We begin with a helical minibinder of 85 residues, set against an AMP-binding enzyme from Microbispora.

The target sequence: MRGQPGGAGSPGPCGGSRFPEIADSLVIDTGQLGREGRLLLFVTLAEGAELSGELVSRLRTALRTELSPRHVPDEIHVVPGIPRTLSGKKLEVPVRKILLGTPVEKAANPDAMANPEVLAHFTPQQ

The starting design: PSREERLVRRFLRAAERAYERAKRALRRRDLRRARAYLRRLRGIKRKYERKLRRGEGEGLIDQKFQIVEDAMEELAEEIRELARQ

Backbone model:
């Protein structure tokens, strides 16, 4: 019997049985009104997995079909973890602020995070 | 496109129009019109908050609202700066 990773959870955009290579994920839209941004996908890889070209192709196809308004990620980044609160909620707004240039110490409170060390892997976009 | 996709597109288009008109008013130093278009942008956000669900597993929808909120903060600061002159 072939098993899937761990028990049932709410499906994320790249999580669950569709992508066993992906342990966690986060999608960020850096857009602003009057200025188009980029759609960034951050992934944490499952043990032993690699971000192969085949996996990239599958991720882009799935995100194109599931995203509204039908965006393909412009960039896919491998990170050691997705920033989350102690209760497990993804830090979407703080990460977006960091990517747009807010200093990390102003964007997030490390004492409220499960994994504050991962913030160093998110850098401002140009 | 889904009903939700249509609503998101309508939201962003309406927000972009109000934003651009507010920016034009600011370039002309027309404080009353800039304030009026900021009020319109706030109303657009509230209208679509009732039509779309924020924060319930729809992280990209929350980010669309954050994009509009950033624009509202930008406009409010520019209006305050102009009002001090």

The binder rests mainly on its third helix. Its Gln63 hydrogen-bonds to the backbone of the target's Val27 and Asp29, and its Ile67 lies along the target loop from Gly31 to Leu33. Binder residues Tyr19, Val68 and Ala71 also gather around that leucine, while Lys64 and Asp70 form salt bridges with the target's Asp29 and Arg96, respectively.

Every structure and every effect on binding here is computed, not measured. We compare each mutant with the best design so far, which we call the template.

## Mutant 1: E20N and A71E

We flag E20N with A71E as probably a looser binder than the template. In helix 1, Glu20 only grazes the target's Gly34, and asparagine finds no steady partner. In helix 3, Glu71 touches the target's Leu33, as alanine does. Putting a charge beside that hydrophobic side chain may be costly, though the two mutations arrive together.

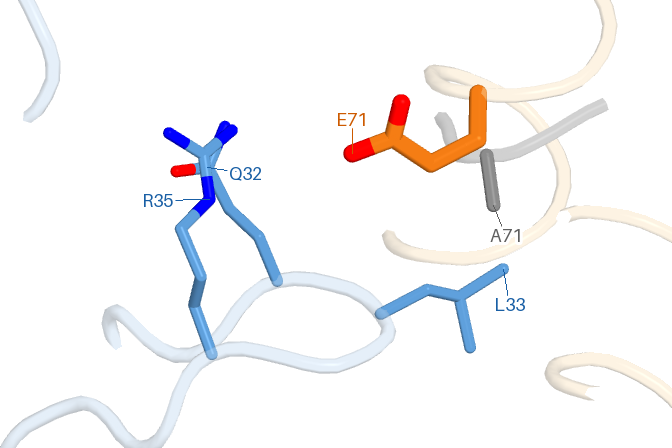
A71E beside the target's Gln32, Leu33 and Arg35, with the old side chain gray, the new one orange and target residues blue. Each close-up shows one of several predicted models, with close polar atoms joined by dashes; the description keeps to bonds found in a majority of the models.

## Mutant 2: E5R and Q63T

Next we evaluate E5R with Q63T, which is predicted to hurt binding badly. Position 5, in helix 1, barely reaches the target either way. Threonine at 63, however, loses glutamine's hydrogen bonds to the target's Val27 and Asp29 backbone, and its contact with Ile28. A short, branched side chain plausibly cannot reach into that strand.

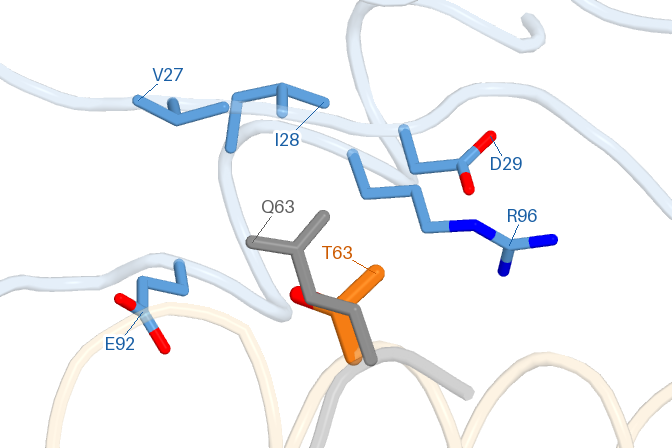
Q63T near the target's Val27, Ile28 and Asp29.

## Mutant 3: Q63M and V68A

What Q63M with V68A does to predicted binding is reduce it. Methionine lies against the target's Ile28 and Asp29, but has no amide to hydrogen-bond with their strand. Meanwhile, the smaller Ala68 all but lets go of the target's Leu33. Either loss could explain the result.

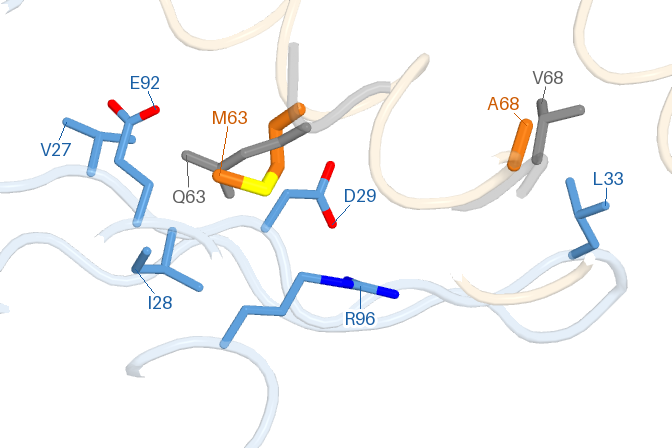
Q63M and V68A with the target's Ile28, Asp29 and Leu33.

## Mutant 4: Q63N and I67Q

Q63N with I67Q likely disfavors complex formation in the model. Asn63 keeps the hydrogen bond to the target's Asp29 backbone but drops the one to Val27. Gln67 gains a bond to the target's Gly31 backbone and gives up Leu33. The new polar contact apparently does not cover these losses.

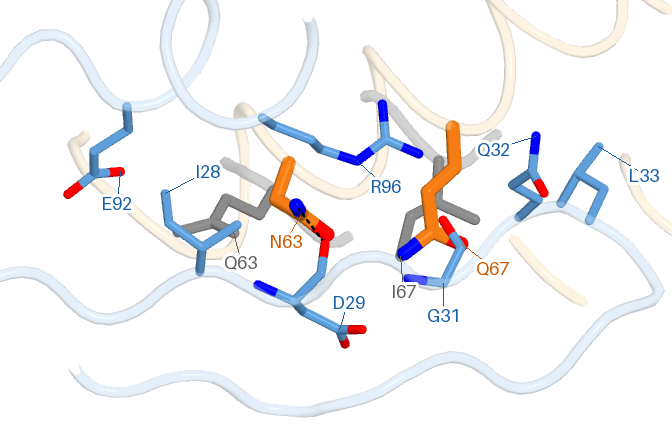
Q63N and I67Q along the target's Asp29, Gly31, Gln32 and Leu33.

## Mutant 5: R9D and M72E

Scoring R9D with M72E suggests better binding to the target. Arg9, in helix 1, has no steady partner, whereas aspartate forms a salt bridge with the target's Arg70. The binder's Glu5 also settles against that arginine. Position 72, in helix 3, makes no lasting contact before or after, so charge pairing is the likelier explanation, though it is not isolated. Both mutations enter the template.

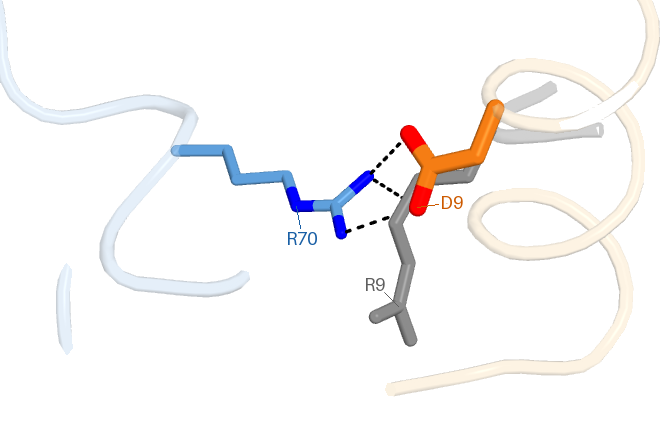
R9D and the target's Arg70.

## Mutant 6: Y19K and A71I

The Y19K, A71I variant shows far poorer predicted binding. Both positions still touch the target's Leu33, and the binder's Leu12 and Glu16 join them, so lost contacts do not explain it. Perhaps lysine's charge is unwelcome beside the leucine, or isoleucine is too bulky for alanine's place. We keep the template.

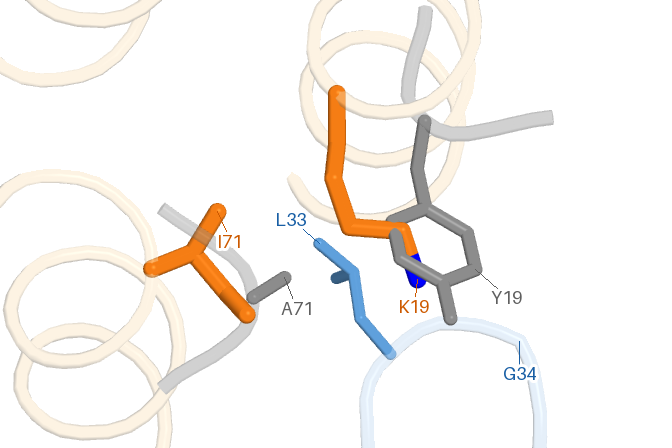
Y19K and A71I around the target's Leu33 and Gly34.

## Mutant 7: Y19M and E20L

We flag Y19M with E20L as probably indistinguishable from the template in binding. Methionine takes over tyrosine's contact with the target's Leu33, and Leu20 loses only a glancing touch on Gly34. A nonpolar chain seems able to stand in for the ring here. With no gain, neither mutation is carried forward.

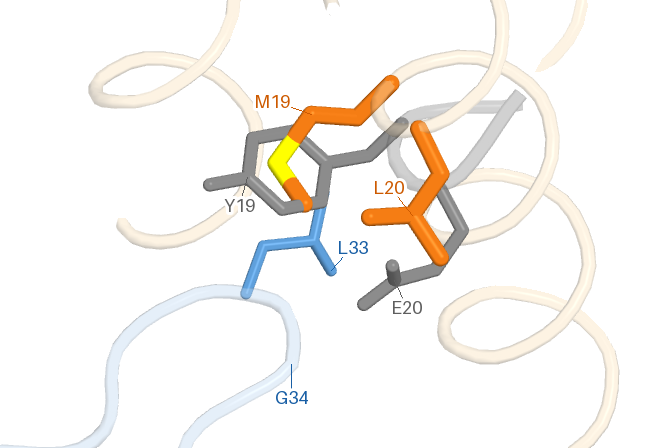
Y19M and E20L near the target's Leu33 and Gly34.

## Mutant 8: P1K and Y19H

We evaluate P1K with Y19H, and the prediction is that it hurts binding. At the binder's tip, proline only brushes the target's Arg70, while lysine brings a like charge close to it. His19 still meets the target's Leu33, but with a smaller, more polar ring. Repulsion, poorer hydrophobic cover or both may be responsible.

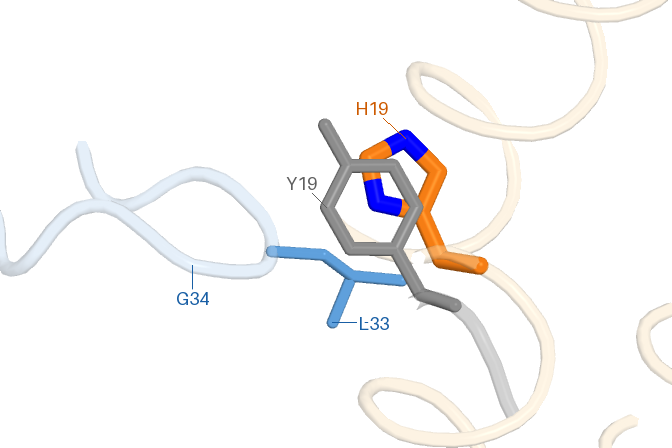
Y19H beside the target's Leu33 and Gly34.

## Mutant 9: E20A and Q66R

What E20A with Q66R does to computed binding is essentially nothing. Ala20 has no steady contact. In helix 3, Arg66 keeps glutamine's contact with the target's Val93 and adds a salt bridge to Glu92. A new ion pair need not pay, possibly because water already satisfies those charges well. The template stays.

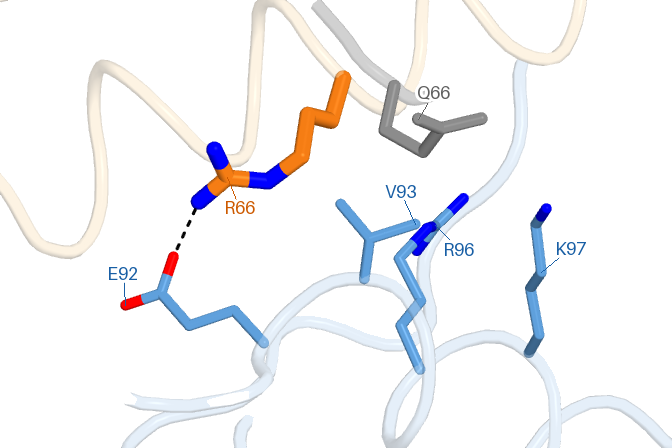
Q66R facing the target's Glu92 and Val93.

## Mutant 10: E5S and Q63N

E5S with Q63N likely works against complex formation, by the model's account. In the template, Glu5 hydrogen-bonds to the target's Ser68 and leans on Arg70; serine merely skims Ser68. This time Asn63 keeps the bonds to the target's backbone at both Val27 and Asp29, so suspicion falls on the loss of glutamate's reach and charge.

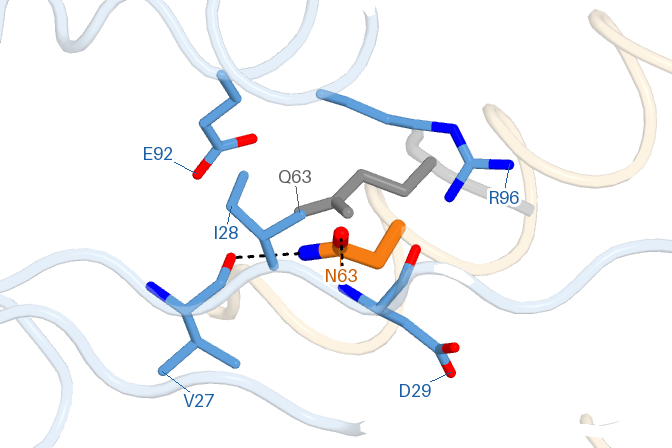
Q63N against the target's Val27, Ile28 and Asp29.

## Mutant 11: Q63D and I67Q

Scoring Q63D with I67Q suggests poorer binding. Asp63 bonds to the target's Asp29 backbone and touches Arg96, but loses Val27 and Ile28. Unlike an amide, its carboxylate cannot donate a hydrogen bond. Gln67 again trades the target's Leu33 for a bond to Gly31, so we have two plausible causes.

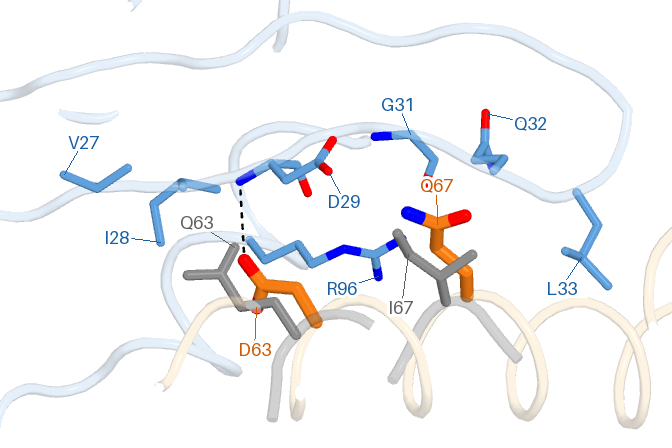
Q63D and I67Q near the target's Asp29, Gly31, Leu33 and Arg96.

## Mutant 12: A14L and Q63N

The A14L, Q63N variant shows better predicted binding. Asn63 holds the target's backbone at Val27 and Asp29, and fits against both Ile28 and Asp29. Position 14, in helix 1, has no steady target contact as either residue, so any help from leucine is presumably indirect. Q63N also appears in two weaker mutants, which tells us that its partner mutation matters and that we cannot credit asparagine alone. Both changes join the template.

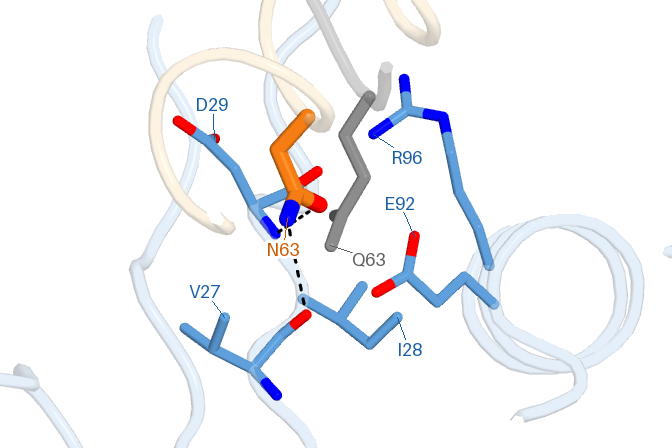
Q63N alongside the target's Val27, Ile28 and Asp29.

## Mutant 13: E5Y and Q66H

We flag E5Y with Q66H as probably binding more loosely than the template. Tyr5 rests on the target's Arg70 and His71, but loses glutamate's hydrogen bonds to Ser68 and Arg70. His66 keeps the bond to the target's Glu92 and the contact with Val93, while leaving Arg96. Removing the acid at position 5 is again a reasonable suspect.

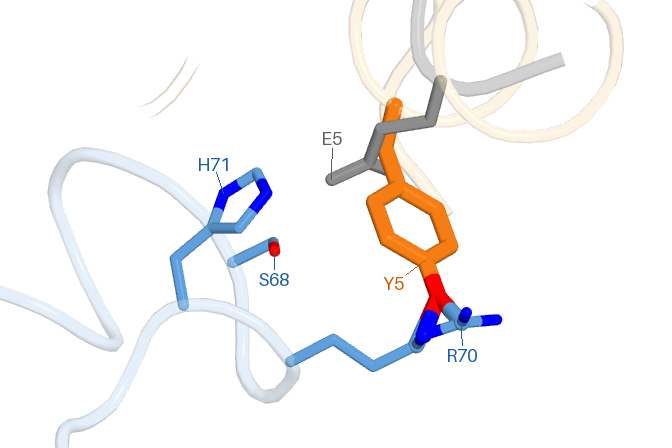
E5Y near the target's Ser68, Arg70 and His71.

## Mutant 14: A15V and A71Q

We evaluate A15V with A71Q, which hurts predicted binding severely. Both alanines, one in helix 1 and one in helix 3, touch the target's Leu33, as do their larger replacements. Elsewhere, the binder's Glu5 loses its backbone hydrogen bond with the target's Arg70, and Glu16 leaves Gly34. We might infer that extra bulk around the leucine disturbs the fit.

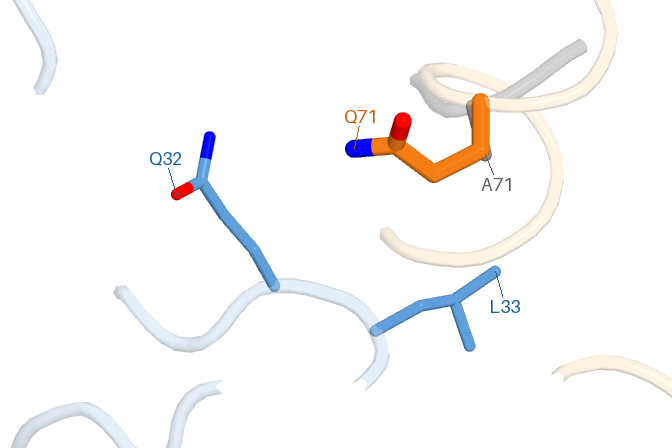
A71Q beside the target's Gln32 and Leu33.

## Mutant 15: E58D and E78R

What E58D with E78R does to modelled binding is improve it. In the loop before helix 3, Asp58 keeps glutamate's hydrogen bond to the target's His71 and also nestles against that residue. The binder's Glu5 exchanges its hydrogen bonds for a salt bridge with the target's Arg70. Position 78, in helix 3, has no steady contact either way. The shorter acid may give a closer fit, though we cannot separate the mutations, and both are carried forward.

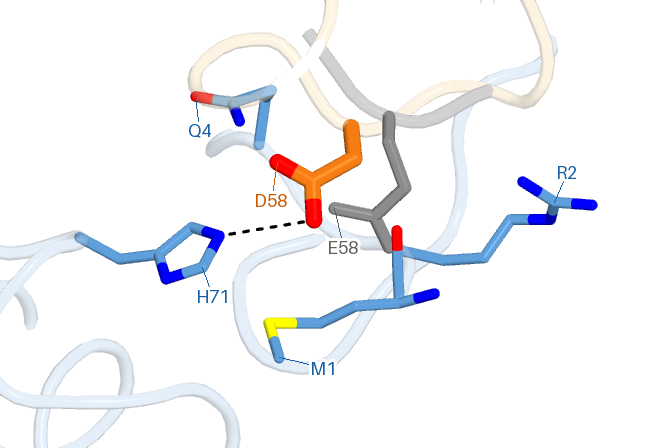
E58D with the target's His71, Arg2 and Gln4.

## Mutant 16: L60Y and I67R

L60Y with I67R is expected to disfavor complex formation. In helix 3, Tyr60 keeps leucine's contacts with the target's Arg70 and His71 but loses Leu39. Arg67 gains a salt bridge to the target's Asp29 and loses Leu33. Each mutation gives up a hydrophobic contact, and the ion pair seems not to compensate.

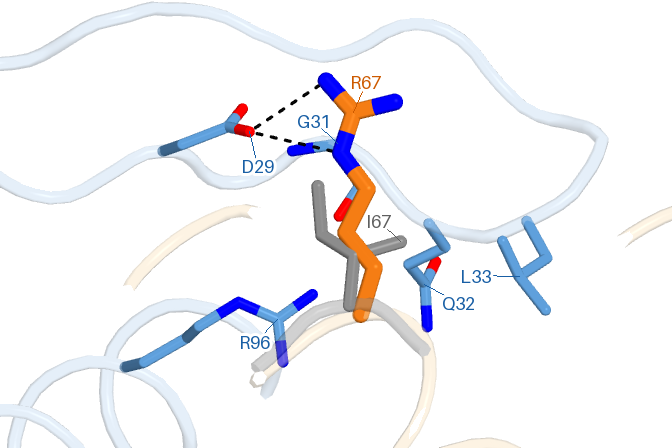
I67R among the target's Asp29, Gly31, Gln32 and Leu33.

## Mutant 17: D58E and I67Q

Scoring D58E with I67Q suggests much poorer binding. Glu58 retains only the hydrogen bond to the target's His71, and Gln67 bonds to Gly31 while leaving Asp29 and Leu33. The whole binder shifts: its Glu5 loses the salt bridge with the target's Arg70, and its Leu60 loses Leu39 and Arg70. Loosening two separate parts of the interface may be what lets it move.

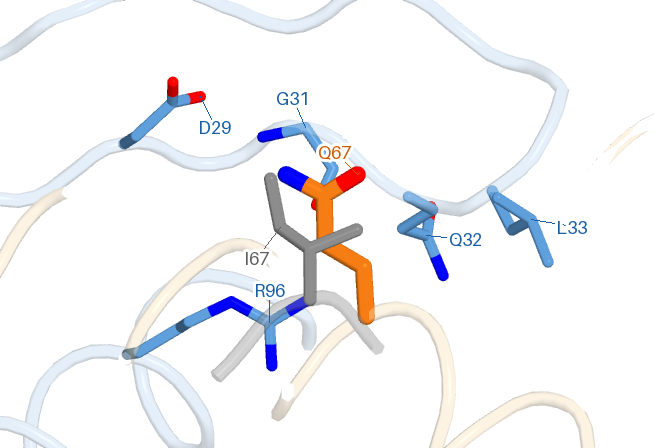
I67Q along the target's Asp29, Gly31, Gln32 and Leu33.

## What the target asks for

The best design overall is mutant 15, carrying R9D, A14L, E58D, Q63N, M72E and E78R. It is predicted to bind far better than the starting design, with a confidently modelled interface.

Its sequence: PSREERLVDRFLRLAERAYERAKRALRRRDLRRARAYLRRLRGIKRKYERKLRRGEGDGLIDNKFQIVEDAEEELAERIRELARQ

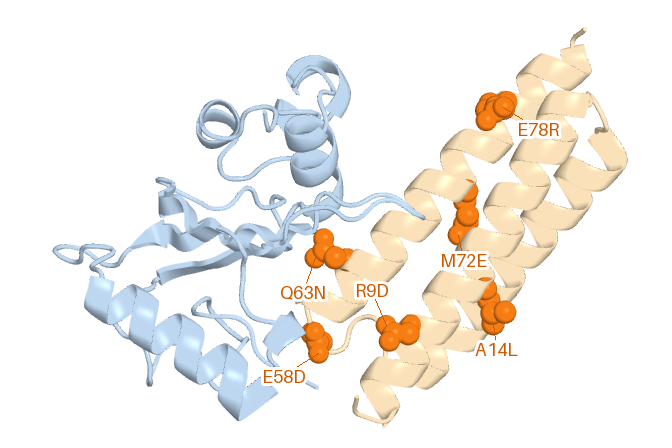
The final complex, with the target pale blue, the binder pale orange and side chains that differ from the start as orange spheres.

Because the mutations come in pairs, our lessons are inferences. Around the target's Leu33, the predictions favor a close nonpolar fit: isoleucine at binder position 67, tyrosine or methionine at 19, and small alanines at 15 and 71. Every mutant with a polar replacement at 67 or a larger residue at 71 fares worse.

Along the target's strand from Val27 to Asp29, they favor an amide at binder position 63, asparagine or glutamine, able to hydrogen-bond to the backbone. Threonine, methionine and aspartate appear there only in weaker designs.

Near the target's Arg70 and His71, they favor acids at binder positions 5, 9 and 58, with Leu60 reaching the target's Leu39. The binder's Lys64 and Asp70 keep their salt bridges and are never varied, while positions 20 and 66 look more forgiving.

Finally, the predictions favor keeping positive charge away from the target's Arg70, keeping charge and extra bulk away from its Leu33, and holding on to a hydrophobic contact even when a hydrogen bond or salt bridge is on offer in exchange.